The target is a toxin from Pseudomonadota, possibly a single domain of it.

Target sequence: MSYSLSKKAEEDIIAIYLEGASQFGTRQADHYHQKLEEAFRFLADNPEAARQRTELNPPVRVHPFKSHIILYTANEKGEVFIVRIRHGHEDWIK

Starting antibody Fv: VH: QVQLVQSGAEVKKPGASVKVSCKASGYTFTSYGLHWVRQAPGQGLEWIGYINPEDGNPYYNQKFKNRVTMTRDTSTSTAYMELSRLRSEDTAVYYCARPGVSDYYTDKIEEIWGQGTTLTVSS VL: DIQMTQSPSSLSASVGDRVTITCKASQSVSGHVVSFLNWYQQKPGKAPKLLIYAASILKSGVPSRFSGSGSGTDFTLTISPVQAEDFATYYCQQTYDNPWTFGAGTKLELK

Backbone model:
């Protein structure tokens, strides 16, 4: 199965990578990014791994990944669309 | 508003030490690294090092490792850079900076520099 | 240490010109996702101002006449068209490895 990334999700990935490299070095940032891509592939293979959060507007599925959360949708064909990757912080919900 | 405000100009003699302060406001001090960069008169930029304000761990340019100490005080949101055994070649403007990072809430990259602290080392 | 070589060291231009500044790293500064290469503008008496990060990403609020390109070891800053406020010194910087290093700078002067 495949996944696609929103433009904002692509920007989120770059920001996470640069911040990780600044804090922990480029090798750790590369490693974290590899694990993040593995998580995207896991969601593509398991589109309903996280329940749909209908209390959010628009409704999305929320999958935790280390210190971040992955916000995604899955259509009726099981195609996964990665909407955002945010830091695990309550303020992002609003 | 996000800002970094540095201590005032210093005049020192060779062999002395200087401690420059950098007070942060308008953001969560411990969430972002702080860097120190200097610029000698008429010269380019030179990176001195970086401090992680959460745990206080510094990372120094090897050129300065035995003469520089970077610390911070999280209760006042202030970073410090101390340079010892000063030489005339240490005459420069010293900047603190928070490198550009993504703000997850506004999706903007905000890089902030202090106003600079002029150090003059002369006999 | 990664050495950053800028060229030219200075150049003269008129308002409306297209200018190109190059930066060469002594070893690759590219990671798996992006290159760790920044471009800064500095005017006399002021702190440097970030223009471009990750080699080609324009910082928010920077005019689109600025652009960056390159990967690996070879990078370019382009200003087109040059405006009166663009006369300044430009620095590249790598943040791939400690110590982070800057190029020696390129002074852009009014012809």
């Amino acid at each position: 199965m495949s996944y696609s990334l929103s433009k904002k999700a692509e920007e989120d990935i770059i920001a996470i990578y640069l911040e990780g490299a600044s804090q922990f070095g480029t090798r750790q940032a590369d490693h974290y990014h590899q694990k993040l891509e593995e998580a995207f592939r896991f969601l593509a293979d398991n589109p309903e791994a996280a329940r749909q959060r209908t209390e959010l507007n628009p409704p999305v599925r929320v999958h935790p990944f280390k210190s971040h959360i992955i916000l995604y949708t899955a259509n009726e064909k099981g195609e996964v669309f990665i909407v955002r990757i945010r830091h695990g912080h309550e303020d992002w919900i609003k | 508003q996000v800002q970094l405000v540095q201590s005032g100009a210093e005049v020192k003699k060779p062999g002395a030490s200087v401690k420059v302060s950098c007070k942060a406001s308008g953001y969560t001090f411990t969430s972002y690294g702080l860097h120190w960069v200097r610029q000698a008169p008429g010269q380019g930029l030179e990176w001195i090092g970086y401090i992680n304000p959460e745990d206080g761990n510094p990372y120094y340019n090897q050129k300065f490792k035995n003469r520089v100490t970077m610390t911070r005080d999280t209760s006042t949101s202030t970073a410090y850079m101390e340079l010892s055994r000063l030489r005339s070649e240490d005459t420069a403007v010293y900047y603190c900076a928070r490198p550009g990072v993504s703000d997850y809430y506004t999706d903007k990259i905000e890089e902030i520099w202090g106003q600079g602290t002029t150090l003059t080392v002369s006999s | 240490d990664i050495q950053m070589t800028q060229s030219p060291s200075s150049l003269s231009a008129s308002v409306g010109d297209r200018v190109t500044i190059t930066c060469k790293a002594s070893q690759s500064v590219s990671g798996h996702v992006v290159s760790f290469l920044n471009w800064y503008q500095q005017k006399p008496g002021k702190a440097p101002k970030l223009l471009i990060y990750a080699a080609s990403i324009l910082k928010s609020g920077v005019p689109s006449r600025f652009s960056g390109s390159g990967s690996g070891t070879d990078f370019t800053l382009t200003i087109s068209p040059v405006q009166a406020e663009d006369f300044a010194t430009y620095y590249c910087q790598q943040t791939y490895d400690n110590p982070w290093t800057f190029g020696a700078g390129t002074k852009l002067e009014l012809k």

All structures and outcomes here are computed predictions, and none has been confirmed by experiment.

The first design carries heavy Gly33→Asn/light His32→Glu (numbering is sequential along each chain, and residues without a heavy or light label are the target's). The glycine has no steady contact, while the histidine lies against Asp30 and makes backbone hydrogen bonds to it and Tyr17. The variant is predicted to bind better and becomes the reference. Heavy Asn33 hydrogen-bonds to the Ser22 backbone, and light Glu32 keeps the backbone bonds and adds a hydrogen bond to Gln34. Either could account for the gain.

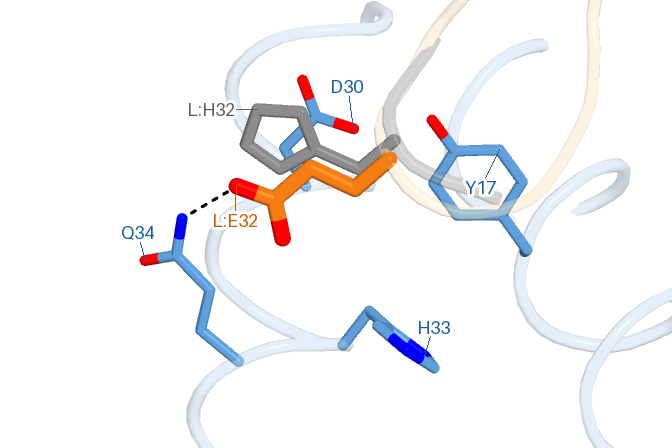
Light His32→Glu, old side chain gray and new orange, with target Tyr17, Asp30, His33 and Gln34 in blue. Only one of the repeated predictions is pictured each time, with dashes for its possible hydrogen bonds; the text follows the consensus of the predictions, so the two can differ.

Heavy Asn33→Met/light Phe36→Val/light Ile57→Tyr replaces that asparagine, a ring resting on Tyr17, Leu18, Ala21 and Thr26, and an isoleucine against Ile14. As modelled, this binder falls far short of the reference. Light Tyr57 still meets Ile14, but heavy Met33 trades the hydrogen bond for packing against Gln23, and light Val36 only grazes Tyr17 and Leu18. Both losses probably matter.

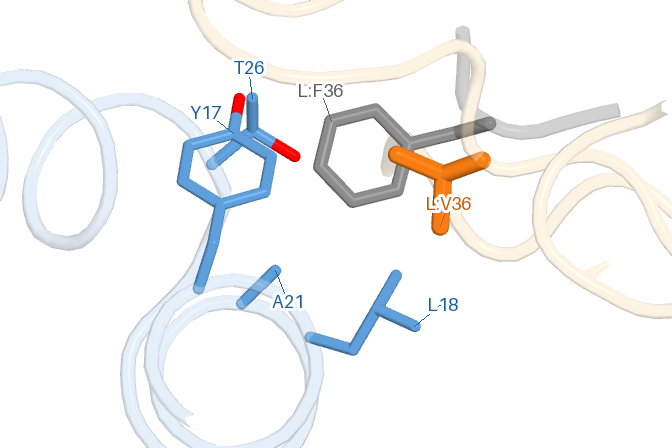
Light Phe36→Val with target Tyr17, Leu18, Ala21 and Thr26.

Heavy Ile109→Leu/light Gly31→Ser/light Glu32→His/light Phe36→Leu changes two residues with little or no contact, the glutamate bonded to Gln34, and the same ring. Predicted binding is up, and all four mutations carry forward. Light Ser31 hydrogen-bonds to Tyr17, light Leu36 leans on that tyrosine, and heavy Leu109 brushes Leu18, though light His32 loses the backbone bonds. Heavy Ser31 and heavy Asn33 gain bonds to Gln23, suggesting the whole Fv seats better.

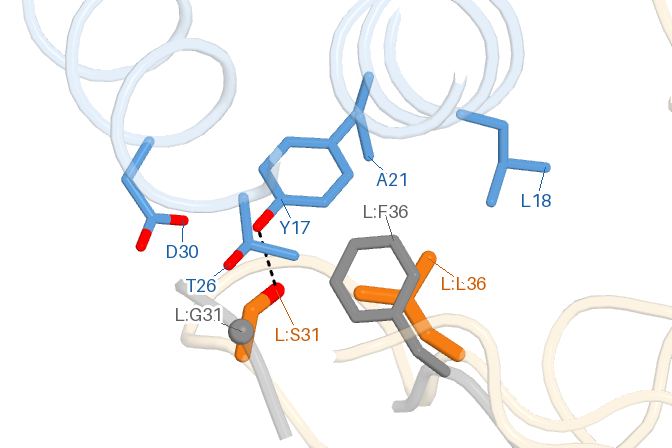
Light Phe36→Leu/light Gly31→Ser with target Tyr17, Leu18, Ala21, Thr26 and Asp30.

Heavy Ser31→Tyr/heavy Asn33→Gln/heavy Pro99→Thr/light Trp100→His alters the residues gathered around Ser22 and Gln23. The variant is expected to bind much less well. Heavy Gln33 still bonds to Ser22, but the Gln23 hydrogen bonds disappear, and light His100 loses the tryptophan's contact with Ser22. This patch seems to demand a close fit.

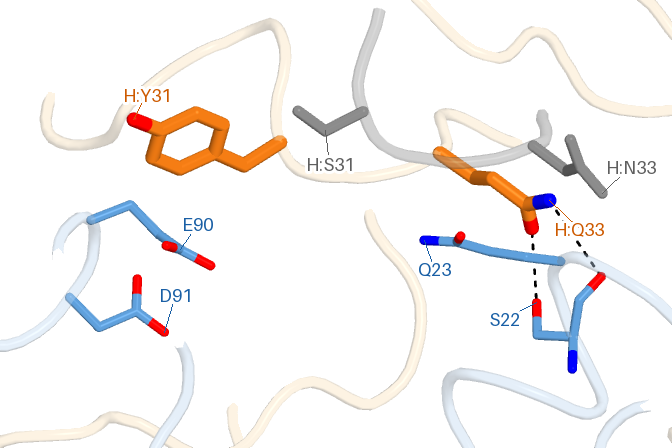
Heavy Asn33→Gln/heavy Ser31→Tyr with target Ser22, Gln23, Glu90 and Asp91.

Heavy Asn33→Gln/heavy Tyr104→Asp/light Leu36→Ile replaces the asparagine on Ser22 and Gln23, the leucine on Tyr17, and a tyrosine that lies against His87 and Glu90, its backbone bonded to Arg86. In the prediction, this binder badly underperforms the reference. Heavy Asp104 forms a salt bridge with Arg86 and light Ile36 shifts to Leu18, while heavy Gln33 makes no hydrogen bonds. Glutamine's extra methylene may misplace the amide.

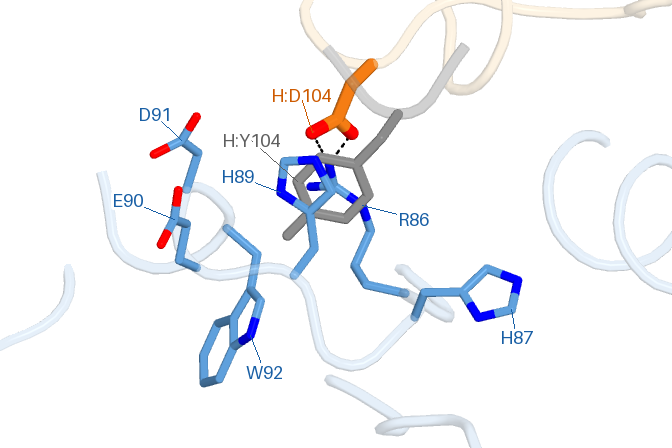
Heavy Tyr104→Asp with target Arg86, His87, Glu90 and their neighbors.

Heavy Leu109→Ile/light Ser31→Asp changes a glancing contact with Leu18 and the serine bonded to Tyr17. Computed binding is sharply down. The complex cannot be placed with confidence, so contacts offer no explanation.

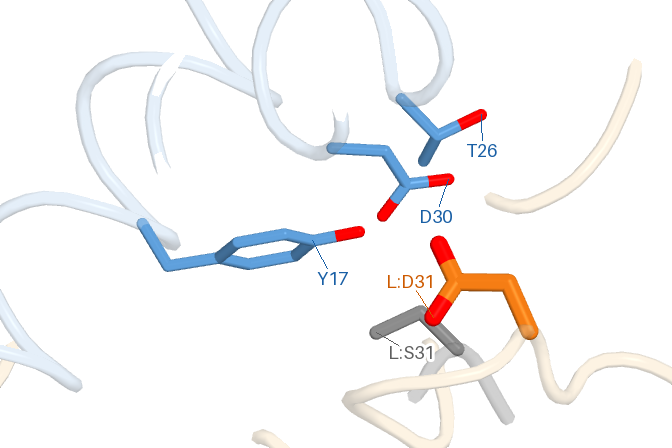
Light Ser31→Asp, overlaid on the reference pose, with target Tyr17, Thr26 and Asp30.

Heavy Tyr104→Trp enlarges the ring against His87 and Glu90. This mutation is predicted to leave the Fv less able to bind. The tryptophan keeps Glu90 and the backbone bond to Arg86 but exchanges His87 for His89, and light Val34 comes off Ile14. The bulkier ring may nudge the Fv out of position.

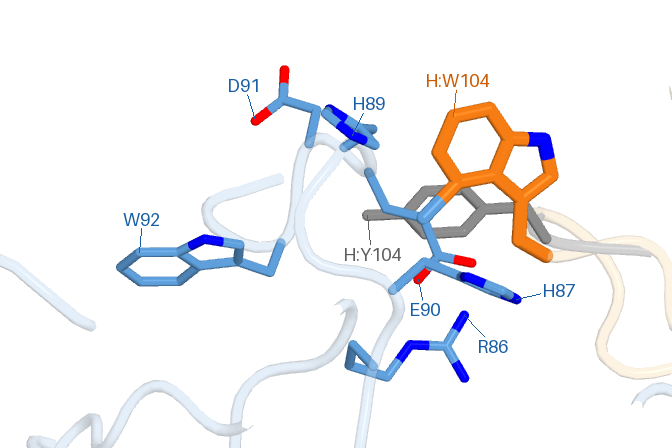
Heavy Tyr104→Trp with target Arg86, His87, His89, Glu90 and their neighbors.

Heavy Asn33→Thr/heavy Ser102→Ile/heavy Asp107→Tyr replaces the asparagine on Ser22 and Gln23, a serine grazing Ala15, and an aspartate near Asp12 that pairs with Lys8, Arg84 and Arg86. The modelled binder trails the reference by a wide margin. Heavy Ile102 settles on Ala15, and heavy Tyr107 contacts Asp12 and hydrogen-bonds to Arg84. That probably cannot repay the lost salt bridges and the bonds that heavy Thr33 fails to make.

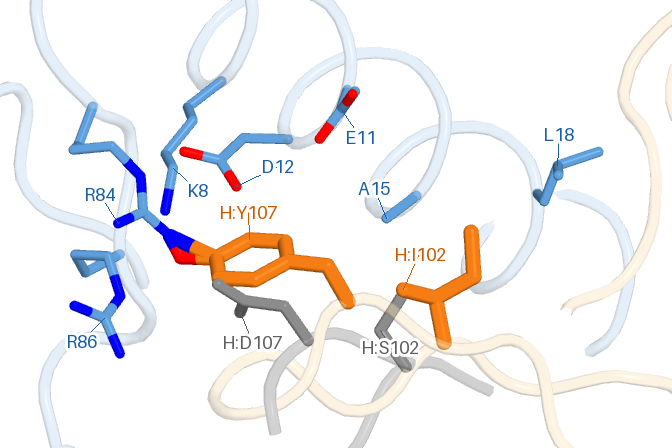
Heavy Asp107→Tyr/heavy Ser102→Ile with target residues including Lys8, Asp12, Ala15, Arg84 and Arg86.

Heavy Tyr105→Arg/light Ser31→His/light Leu36→Tyr/light Trp100→Thr changes a tyrosine skimming Asp91 and Lys94, two partners of Tyr17, and the tryptophan on Ser22. Predicted binding drops steeply. No reliable pose emerges, and the cause cannot be assigned.

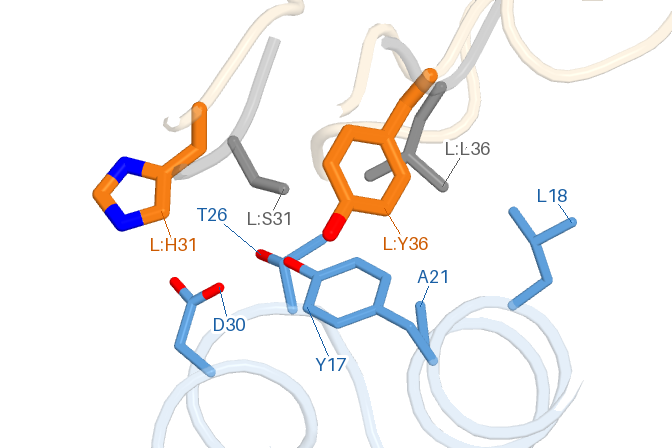
Light Ser31→His/light Leu36→Tyr, overlaid on the reference pose, with target Tyr17, Leu18, Ala21, Thr26 and Asp30.

Heavy Ser31→Asp/heavy Ser102→Met/heavy Tyr105→Trp/heavy Asp107→Tyr involves the serine bonded to Gln23, the faint contacts with Ala15, Asp91 and Lys94, and the salt-bridging aspartate. The variant is expected to be far less able to bind. The Gln23 backbone bond survives, heavy Met102 meets Ala15, heavy Trp105 meets Lys94, and heavy Tyr107 rests on Arg84 and hydrogen-bonds to Arg86. Losing the negative charge beside these arginines is again a likely cost.

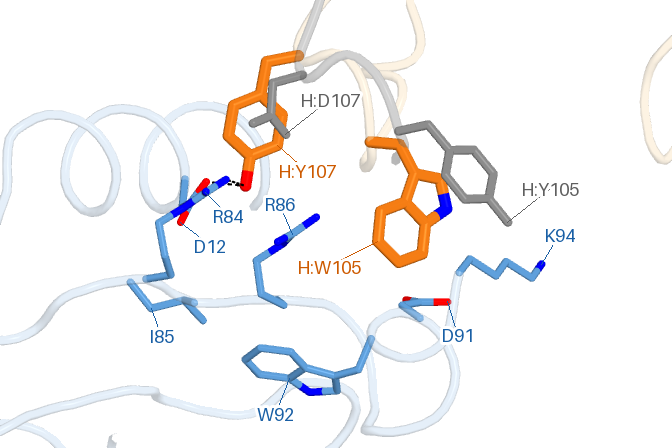
Heavy Asp107→Tyr/heavy Tyr105→Trp with target residues including Arg84, Arg86, Asp91 and Lys94.

Heavy Tyr105→Asp/heavy Leu109→Ile/light Ser30→Leu/light His32→Leu alters loosely engaged residues: the heavy pair skims Asp91, Lys94 and Leu18, the histidine brushes His33, and the serine has no steady partner. This binder is computed to fall well below the reference. Its placement is too uncertain to show why.

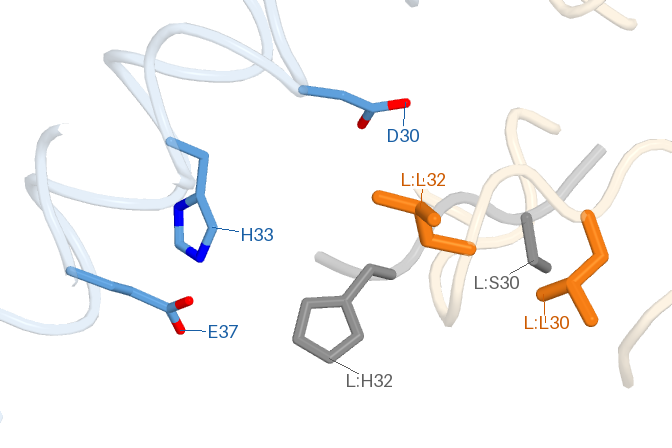
Light His32→Leu/light Ser30→Leu, overlaid on the reference pose, with target Asp30, His33 and Glu37.

Heavy Tyr104→Val puts a small branched side chain where the ring meets His87 and Glu90. Modelled binding is down by a lot. Valine retains Glu90 and the Arg86 backbone bond but loses His87, while heavy Asn33 gives up its Ser22 bond and light Val34 leaves Ile14. Since tryptophan also does worse, tyrosine's size and shape seem to suit this site.

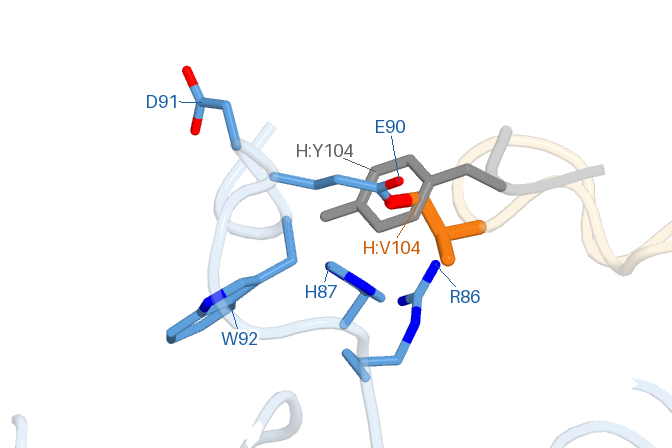
Heavy Tyr104→Val with target Arg86, His87, Glu90, Asp91 and Trp92.

Heavy His35→Leu/heavy Tyr104→Asp/light Ser31→His replaces a histidine just reaching Ser22, that same tyrosine, and the serine on Tyr17. The variant is predicted to bind less well. The Fv docks differently, with heavy Leu35 on Phe24, light His31 on Thr26 and heavy Asp104 scarcely reaching Arg86, so individual effects cannot be separated.

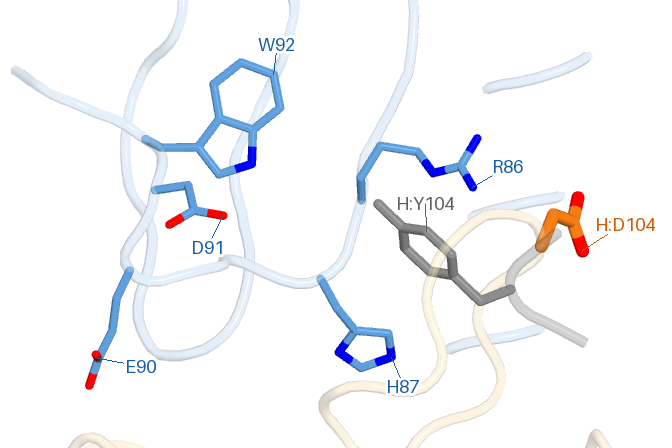
Heavy Tyr104→Asp with target Arg86, His87, Glu90, Asp91 and Trp92.

Heavy Gly100→Leu adds a side chain at a CDR-H3 position with no steady contact. This binder is predicted to outbind the reference and takes its place. The leucine only grazes Leu18, but heavy Leu109 now rests against Ala15, while heavy Tyr104 loses its Arg86 backbone bond. The benefit may be indirect, since replacing glycine restricts a loop's flexibility.

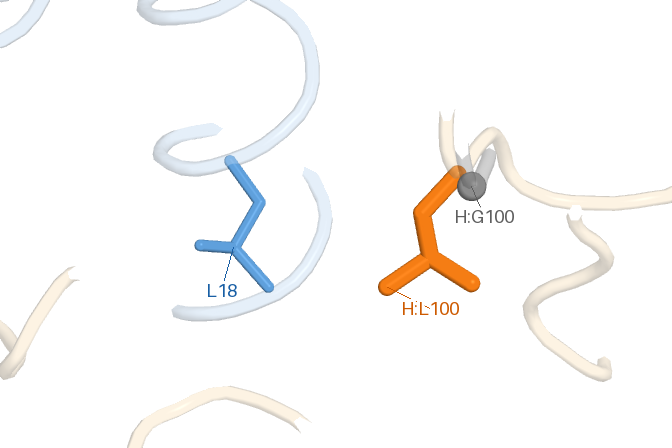
Heavy Gly100→Leu with target Leu18.

Heavy Ser31→Tyr/heavy Tyr32→Trp/light Val33→Thr/light Tyr96→Pro changes two partners of Gln23, a valine against Tyr17 and His33, and a tyrosine brushing Thr26. Computed binding falls sharply. Heavy Tyr31 keeps the backbone bond, heavy Trp32 moves to Glu19, and light Pro96 meets Ala21 and Ser22. Light Thr33 disengages and light Trp100 leaves Ser22, so lost packing plausibly contributes.

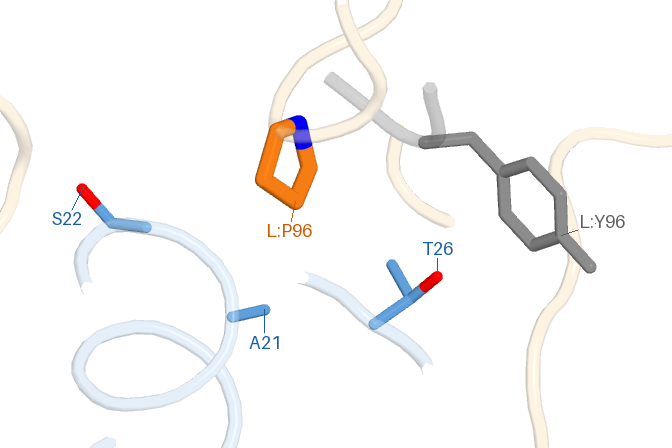
Light Tyr96→Pro, the old binder overlaid on the new pose, with target Ala21, Ser22 and Thr26.

Light Ser30→Leu/light Ser31→Gly/light His32→Leu rewrites a CDR-L1 stretch in which only the middle serine has a steady partner, Tyr17. The variant is expected to bind better and becomes the reference. Light Leu32 makes backbone bonds to Tyr17 and Asp30 and lies along Asp30, His33 and Gln34, while light Leu36 gains Ala21 and Thr26. Light Leu30 stays free and light Gly31 makes only faint contacts, but the glycine may let the loop settle against the helix.

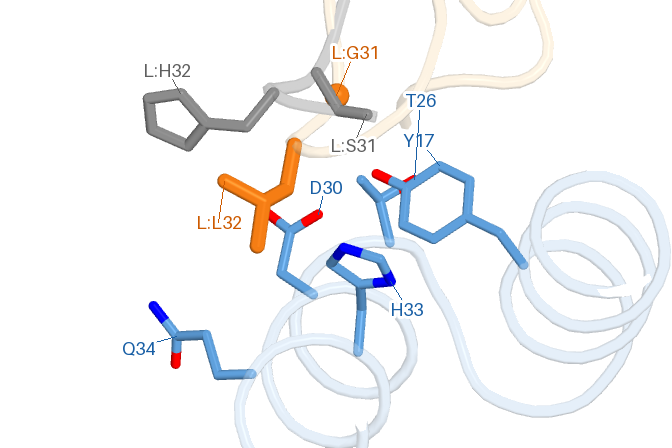
Light His32→Leu/light Ser31→Gly with target Tyr17, Thr26, Asp30, His33 and Gln34.

This design is the best of the series and is predicted to bind far better than the start. Its net mutations are heavy Gly33→Asn/heavy Gly100→Leu/heavy Ile109→Leu/light Ser30→Leu/light His32→Leu/light Phe36→Leu.

Final sequence: VH: QVQLVQSGAEVKKPGASVKVSCKASGYTFTSYNLHWVRQAPGQGLEWIGYINPEDGNPYYNQKFKNRVTMTRDTSTSTAYMELSRLRSEDTAVYYCARPLVSDYYTDKLEEIWGQGTTLTVSS VL: DIQMTQSPSSLSASVGDRVTITCKASQSVLGLVVSLLNWYQQKPGKAPKLLIYAASILKSGVPSRFSGSGSGTDFTLTISPVQAEDFATYYCQQTYDNPWTFGAGTKLELK

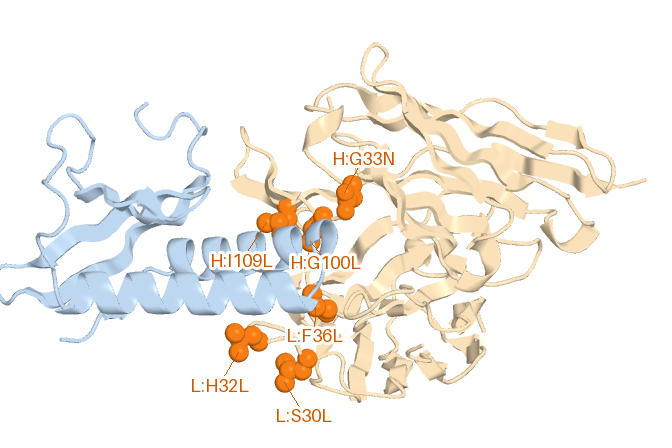
The final complex, target pale blue and binder pale orange, with side chains that differ from the start as orange spheres.

The predictions favor nonpolar side chains along the target's helices: light Leu32, light Val33, light Val34 and light Leu36 around Tyr17, with light Ile57 on Ile14. Aromatic residues extend that surface, with light Tyr53 on Leu18, light Tyr96 on Thr26 and light Trp100 on Ser22. On the heavy chain they favor a short amide at 33 for the Ser22 and Gln23 backbone, a carboxylate at 107 for Arg84 and Arg86, tyrosine at 104 against Glu90 and Asp91, and leucine over glycine at 100.

Only the preferences at heavy 100 and heavy 104 rest on single mutations, and the others are inferred from combinations and contacts. With that caution, the predictions argue against resizing heavy Tyr104, replacing heavy Asn33, trading the charge of heavy Asp107 for a ring, or putting a β-branched residue at light 36 or a polar one at light 33.